Nanobody design against bacterial ATP synthase epsilon chain

The target is the bacterial ATP synthase epsilon chain: MANTLKLEIVTPSAVVYSEDVSLVALPGRQGDMGIYPNHVPLMTKVAAGEVEVTRDGQKEMLAVGEGFAEVTGDRVSILTDMAALEADIDEAKAEEALKAAEDRLKGESLSDEQVIAAEAAAAAALAQLKVKRRNR

The starting binder is a nanobody, numbered sequentially like the target: QVQLQESGGGLVQPGGSLRLSCIASGRTSSLSLMGWFRQVPGKERTFVSGIMLDKGSTYYVNSVKGRFTISRDRAKNTVYLQMNSLKPEDTAVYYCAAADDEYEPTYWGQGTQVTVSS

Structure prediction before any mutation:
Amino acid sequence: MANTLKLEIVTPSAVVYSEDVSLVALPGRQGDMGIYPNHVPLMTKVAAGEVEVTRDGQKEMLAVGEGFAEVTGDRVSILTDMAALEADIDEAKAEEALKAAEDRLKGESLSDEQVIAAEAAAAAALAQLKVKRRNR
Amino acid sequence: QVQLQESGGGLVQPGGSLRLSCIASGRTSSLSLMGWFRQVPGKERTFVSGIMLDKGSTYYVNSVKGRFTISRDRAKNTVYLQMNSLKPEDTAVYYCAAADDEYEPTYWGQGTQVTVSS
Repeated sequence: MANTLKLEIVTPSAVVYSEDVSLVALPGRQGDMGIYPNHVPLMTKVAAGEVEVTRDGQKEMLAVGEGFAEVTGDRVSILTDMAALEADIDEAKAEEALKAAEDRLKGESLSDEQVIAAEAAAAAALAQLKVKRRNR
Repeated sequence: QVQLQESGGGLVQPGGSLRLSCIASGRTSSLSLMGWFRQVPGKERTFVSGIMLDKGSTYYVNSVKGRFTISRDRAKNTVYLQMNSLKPEDTAVYYCAAADDEYEPTYWGQGTQVTVSS
């Protein structure tokens, strides 16, 4: 008797995660939201941050950018601008990306699009750093 | 509270088009997402398309990419689903959905029937 749901985490370029899992914790602005199998249907915004997945009794961590989740009783899809497994995150590169995004925001004559892009890049980099620094 | 009212469903031949509308009323200023789900009798409601209201980013299930387009008119608190090249498998009740940034329940409309058949 399976007590799992299908989790897919998708960016515009790739499906980054696709597994049957027992629990997903989604980052929100007011705290994490846990999704168990047989959850009621839900559509919710996902903040940039950490996604924690429980699979086969073990926890896996991913960093995600801003996006949204669509939830049914046996499926969760997270649609996001960025997603990375903890093992694939290079902390030094994430720190460089954060500094680069912050430096772009200090520039003059930024268009609205440039500001939005730089803020999204900063949030994505911060999410990666948070995942890598979780146990320090 | 938010109330959602769908319109635009109907009967159409394969290859045809329909445009669904969903008007949001009530406490709408906190909404961050709107979208469309569909349900065939005896099955779960499934995702079709969504739009982030602040960024304008749009998302689609693979089976409708290139055929359906979601859009919004923020001044009218309305979201549209333009459905082109309709197929019999698109037959379902289509529900509008909306959510804010909090962990509150998703708001749902009453549904509008779309039937694609000869």

All structures and outcomes described here come from computation, and none is an experimental result.

Step 1. The I51R, Y103F variant of the binder gains predicted affinity. In CDR3, Y103 hydrogen-bonds to the backbone of target L26, G28 and G31. Phenylalanine lacks that hydroxyl, but lies against target L26, P27, G28, D32, M33 and T44 and forms a backbone hydrogen bond with T44. This broader packing may offset both the lost bonds and the loss of binder K55's salt bridge to target D81. Position 51, in CDR2, makes no lasting contact either way, though its contribution cannot be excluded. The variant becomes the current lead.

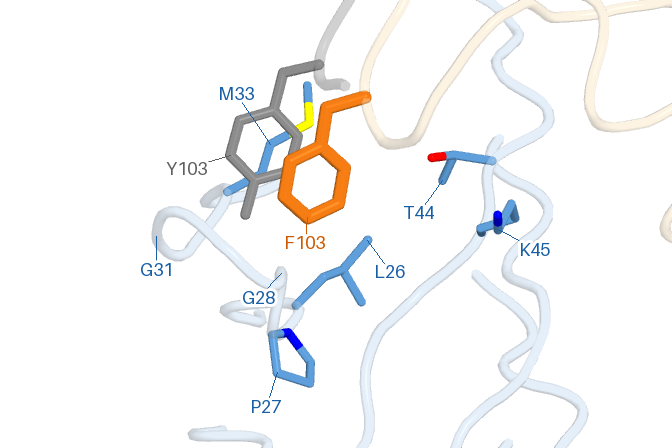
Y103F near target G28, M33 and T44, with the old side chain gray, the new one orange and target residues blue. Each close-up shows one of several predicted models, with close polar atoms joined by dashes; a bond that most other predictions lack is treated as absent in the text.

Step 2. Versus the current lead, the A98I, A99Y, E102T variant is probably the weaker binder. Among these CDR3 residues, Y99 gains packing on target M43, T44, K45 and F68, while I98 finds no stable partner. T102 gives up the glutamate's contacts, including a salt bridge to target R29. The binder also shifts, and its F47 leaves target F68 and E70, so the added bulk may disturb the fit. The edits are dropped.

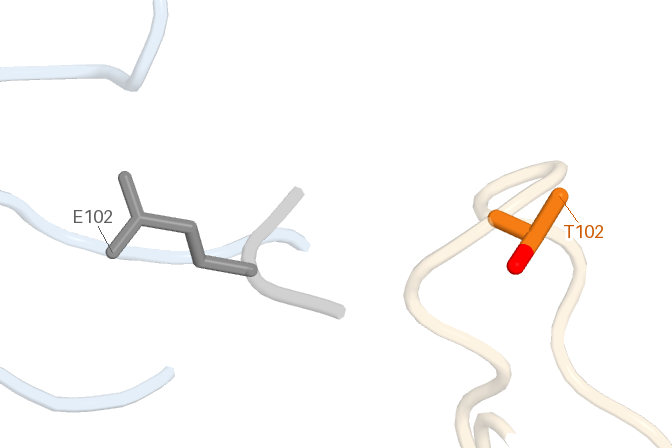
E102T, with no target residue near enough to be drawn.

Step 3. Swapped into the current lead, L33I, E102D and F103E severely impair predicted binding. Beforehand, L33 in CDR1 rests on target M43, T44, K45 and F68, E102 pairs with target R29, and F103 packs around target M33. The variant has no reliable modelled placement, so its contacts cannot show which edit matters. The lead stands.

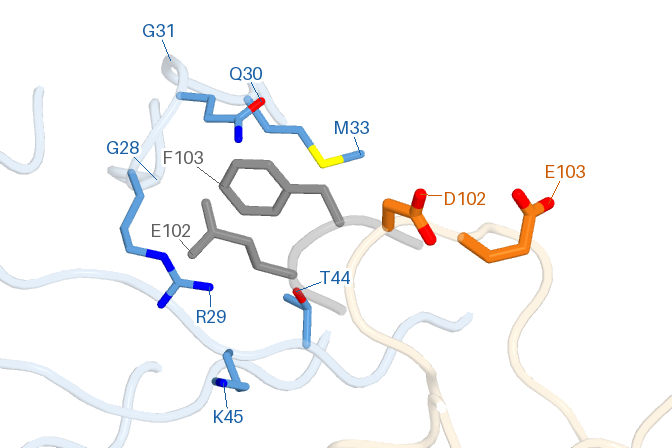
F103E and E102D beside target R29, M33 and T44.

Step 4. Carrying S32R, G35D and G50D, the modelled complex appears far less stable than the current lead. In CDR1, S32 only grazes target K45 and G35 grazes target M43, while G50 in CDR2 has no regular partner. The variant's position is unresolved. Arginine could repel target K45, and aspartates may be costly to bury where glycines sat. None is kept.

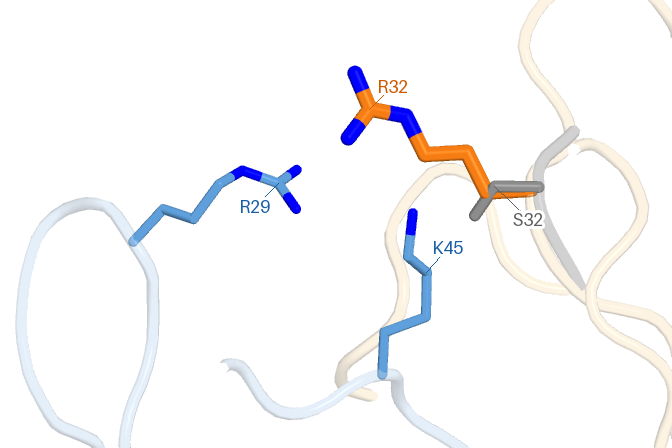
S32R with target R29 and K45.

Step 5. In the L33A, Y59L, E104Y variant, predicted recognition of the target is improved over the current lead. A33 retains only the contact with target F68. In CDR2, L59 keeps the tyrosine's partners, target F68 and L79, and adds V10. In CDR3, Y104 packs against target M33 and L42, where glutamate merely brushed L42. Both gains plausibly reflect nonpolar side chains meeting a nonpolar surface, though no edit is isolated. Binder R45 also reaches target P41, binder K55 regains target D81, and binder E102 loosens from target R29. This variant becomes the lead.

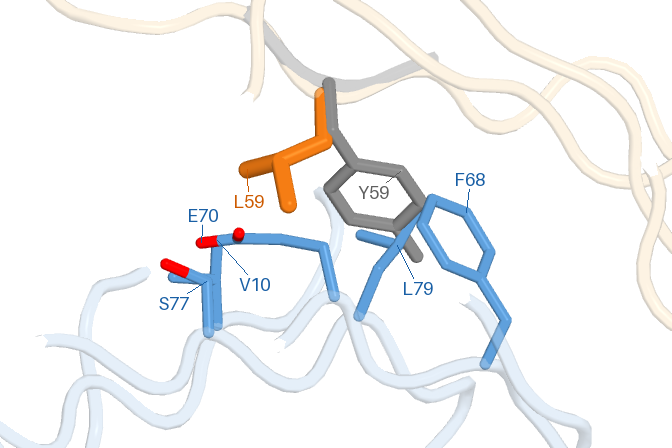
Y59L among target V10, F68 and L79.

Step 6. Relative to the current lead, E102D and F103E make the predicted interaction much weaker. E102 now only skims the target, whereas F103 packs broadly from target L26 to M33 and against T44. No dependable arrangement emerges for the variant. Losing the ring's packing may be costly in this background, and the lead is unchanged.

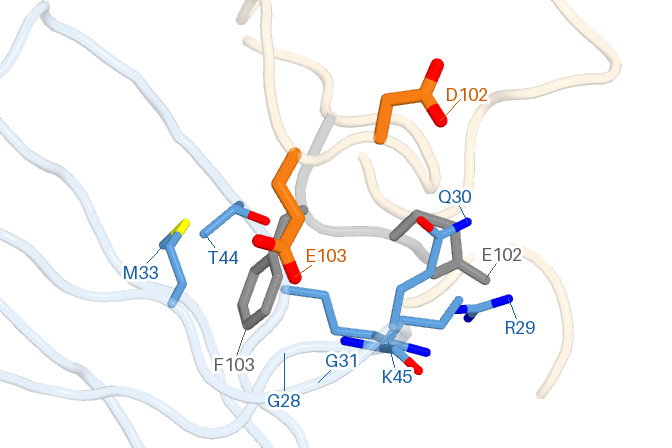
F103E and E102D near target G28, R29 and M33.

Step 7. The G35I, R51K, E102S variant loses much of its predicted affinity. All three original residues touch the target only lightly, with binder G35 near target M43. The variant cannot be placed with confidence, leaving the cause open, although a branched isoleucine may need more room than the glycine site offers. The edits are discarded.

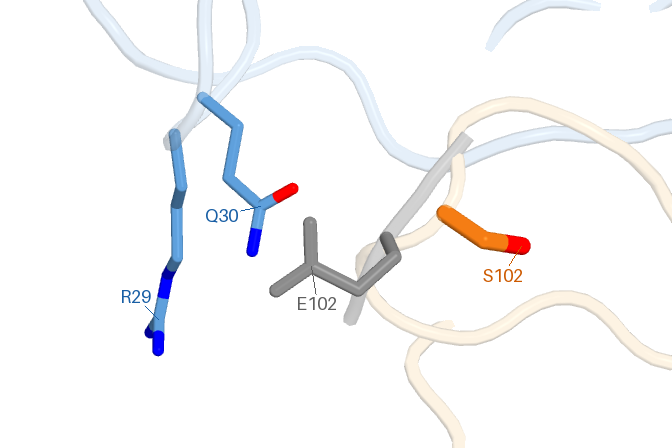
E102S beside target R29 and Q30.

Step 8. Versus the current lead, the A33R, L59A, Y104W variant is probably a far weaker binder. Its modelled position is uncertain, but each edit alters a packing residue. Arginine brings charge toward target F68, alanine has less reach than leucine toward target V10 and L79, and tryptophan enlarges the ring against target M33 and L42. Any of these could hurt, and the lead stays.

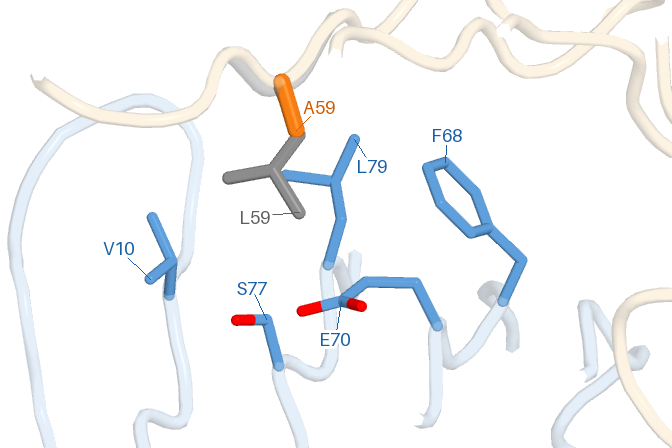
L59A facing target V10, F68 and L79.

Step 9. Swapped into the current lead, F103S and Y104W sharply reduce predicted binding. Both original rings lie against target M33, with Y104 also covering target L42. Removing one ring while enlarging its neighbor may spoil that fit, though there is no trustworthy model of the new contacts. Neither edit is retained.

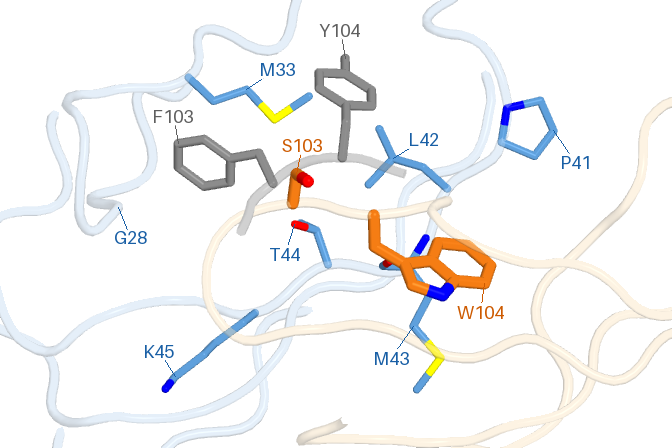
F103S and Y104W around target M33, L42 and T44.

Step 10. Carrying G56D, E102D and F103E, the modelled complex appears more stable than the current lead. E103 gives up most of the ring's packing, but stays against target G28, keeps the backbone bond to target T44 and adds a hydrogen bond to the backbone of target R29. An acidic group may suit this spot near the target's basic R29 and K45. Neither D102 nor D56, in CDR2, makes a persistent contact. Yet G56D is the only difference from step 6, so it turns the result around for reasons the contacts do not reveal. All three edits enter the lead.

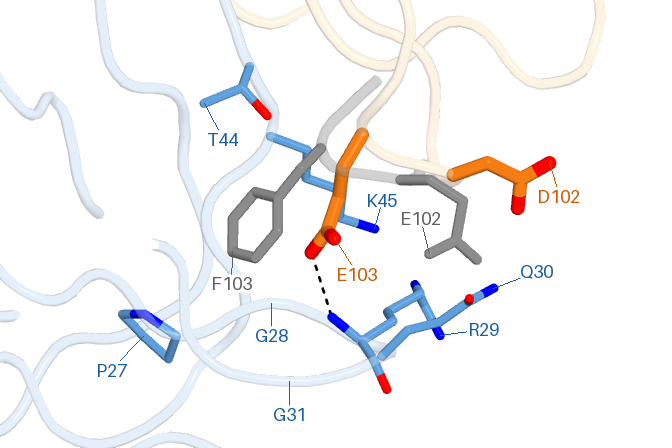
F103E and E102D with target G28, R29, T44 and K45.

Step 11. In the G50L, L59T, E103D variant, predicted recognition is far poorer than in the current lead. With no convincing bound structure, the causes are conjecture. Leucine may crowd the glycine site beside target M43 and F68, threonine offers less nonpolar surface to target V10 and L79, and the shorter aspartate may miss the backbone of target R29. The lead holds.

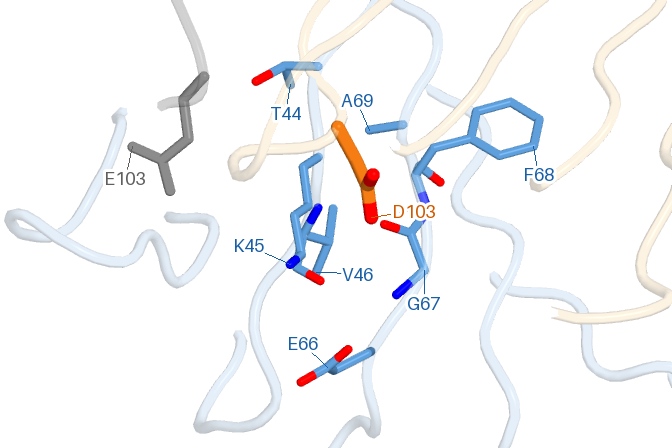
E103D with target T44, K45 and F68.

Step 12. Relative to the current lead, R51N and D101S make the predicted interaction much weaker. R51 only brushes target F68, but D101 in CDR3 forms a salt bridge with target K45, which neutral serine cannot reproduce. That loss is a plausible cause, although the variant's placement is unreliable and R51N may contribute. Both edits are dropped.

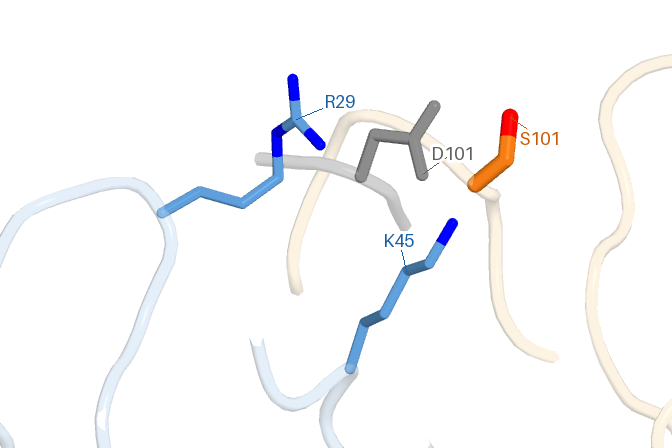
D101S near target R29 and K45.

Step 13. The S57V, A98Y variant suffers a large drop in predicted affinity. In CDR2, V57 extends the serine's contact with target L79 to T11 and P12, while Y98, like alanine, hardly meets target M43. Binder D101 gains a backbone bond to target R29, but binder S32, L59 and E103 lose their packing on target K45, F68 and G28, respectively. The local gains seem to cost fit elsewhere, and the lead is kept.

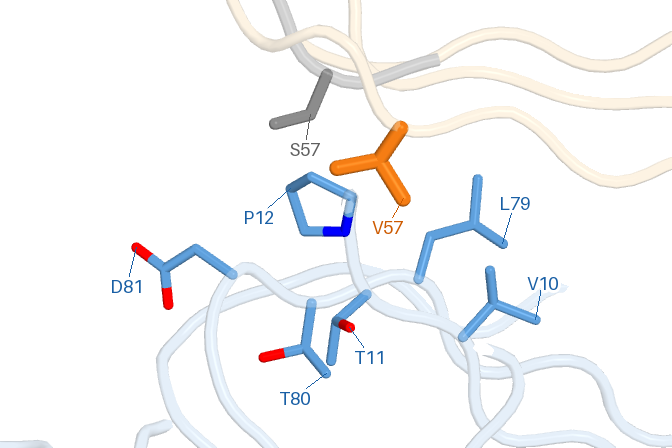
S57V beside target T11, P12 and L79.

Step 14. Versus the current lead, the S32A, A99W variant is probably much the weaker binder. S32 rests against target K45, and A99 already packs on target M43 and T44. The variant finds no well-defined position. As with tyrosine in step 2, a large ring at 99 may not fit, though S32A could share the cost. Neither is carried forward.

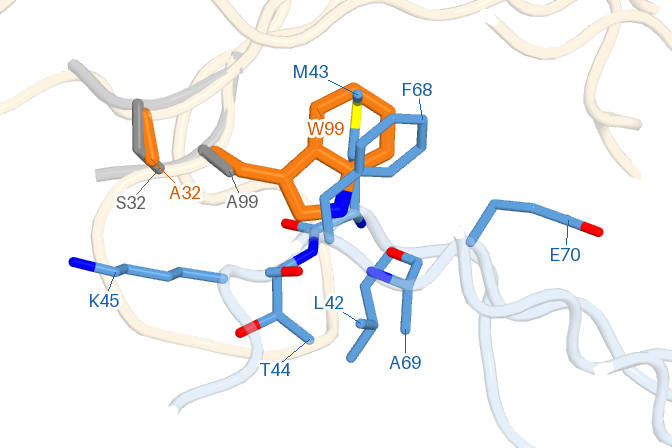
A99W and S32A by target M43, T44 and K45.

Step 15. Swapped into the current lead, G35W, R51K and D101Y greatly impair predicted binding. Tryptophan fills the glycine site near target M43, lysine preserves the charge at 51, and tyrosine removes the acid that pairs with target K45. Crowding and the lost salt bridge are both possible causes, but no credible complex is available to separate them. The lead remains.

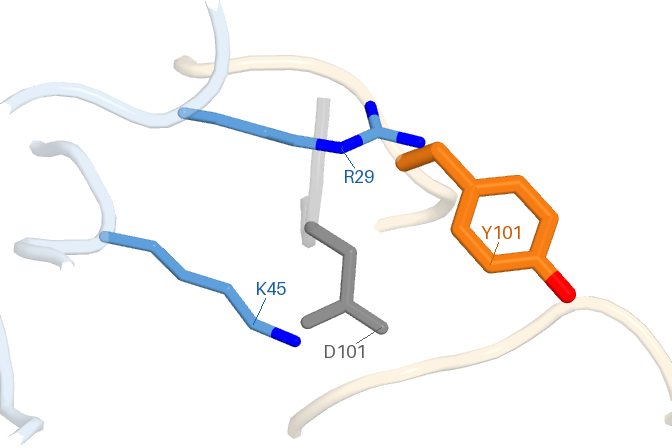
D101Y with target R29 and K45.

Step 16. Carrying M52N, K55Y and L59M, the modelled complex appears far less stable than the current lead. In the lead's CDR2, M52 covers target G67 and F68, K55 pairs with target D81, and L59 sits on target V10, F68 and L79. The new contacts are undetermined, but making 52 polar and 55 neutral plausibly sacrifices both packing and charge pairing. The edits are set aside.

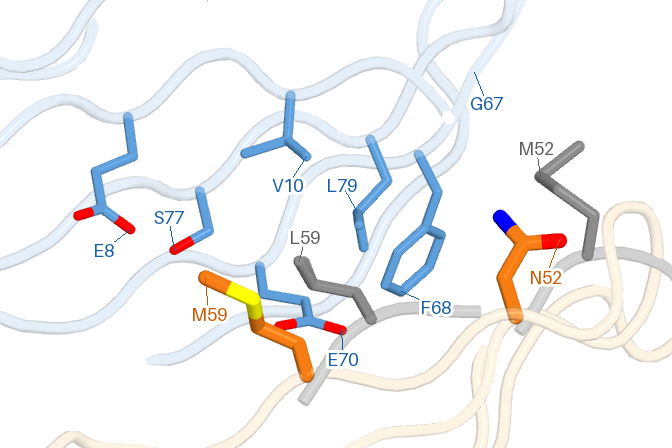
L59M and M52N around target V10, G67, F68 and L79.

Step 17. In the A33L, R51I, L59Y variant, predicted recognition is much poorer than in the current lead. These edits restore starting residues. L33 regains target M43, T44 and K45, I51 has no stable contact, and Y59 misses target V10. Salt bridges appear from binder D54 and K55 to target K45 and E66, respectively. However, binder S32 loses its packing on target K45, and binder E44 and R45 leave target P41. The overall fit seems to matter more than the added pairs, and the reversions are rejected.

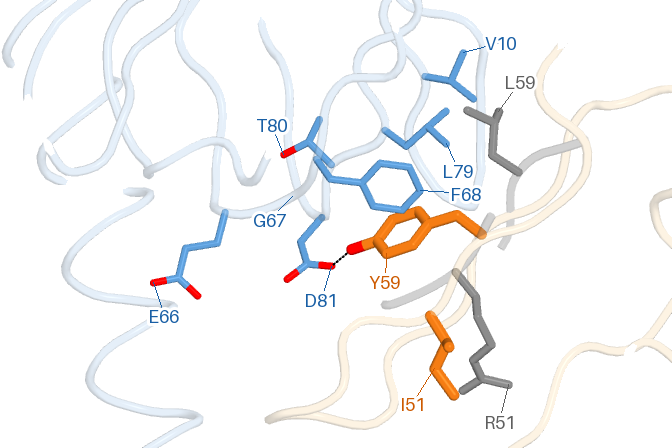
L59Y and R51I with target V10, F68 and L79.

Step 18. Relative to the current lead, R51Y and D101Q make the predicted interaction far weaker. Tyrosine replaces an arginine that only grazes target F68, and glutamine cannot form a salt bridge with target K45. The variant has no secure placement. The result fits a need for charge at 101, but every edit there comes with one at 51, so the effects stay entangled. Neither edit is adopted.

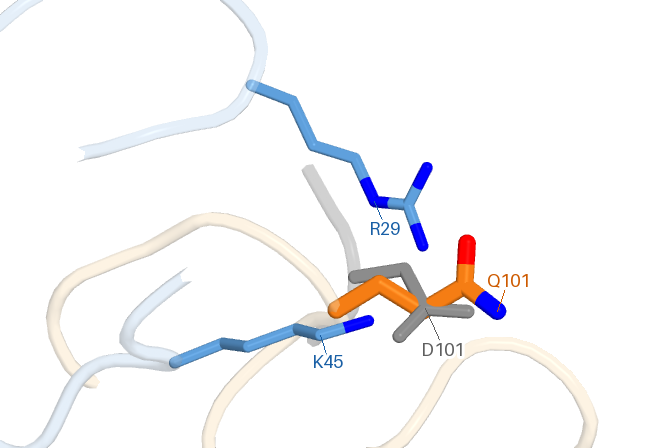
D101Q beside target R29 and K45.

The best design overall comes from step 10 and carries L33A, I51R, G56D, Y59L, E102D, Y103E and E104Y. It is predicted to bind far better than the start, with a confidently modelled interface: QVQLQESGGGLVQPGGSLRLSCIASGRTSSLSAMGWFRQVPGKERTFVSGRMLDKDSTLYVNSVKGRFTISRDRAKNTVYLQMNSLKPEDTAVYYCAAADDDEYPTYWGQGTQVTVSS

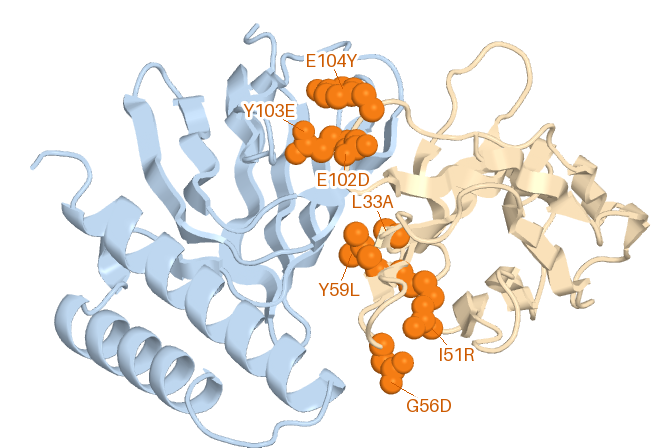
The final complex, with the target pale blue, the binder pale orange and side chains that differ from the start as orange spheres.

The predictions favor a binder that covers the target's nonpolar strand surface with closely fitting side chains. Binder A33, F47, M52 and L59 surround target F68, with L59 also reaching V10 and L79. Binder F37, A99 and T106 meet target M43, and T106 hydrogen-bonds to its backbone. An aromatic Y104 covers target M33, while framework E44, R45 and W108 rest on target P41.

Around this surface, the predictions favor an acid at binder 101 for target K45 and a base at binder 55 for target D81. Binder 103 can offer aromatic packing or a glutamate that bonds to the backbone of target R29, the latter favored only alongside D56 and D102. Binder R51 is worth retaining, although its role is unexplained.

The predictions disfavor replacing binder glycines 35 and 50, enlarging A98, A99 or Y104, putting very short side chains at 59, and neutralizing 55 or 101. These cautions come from combined edits, so they identify risks without establishing single causes.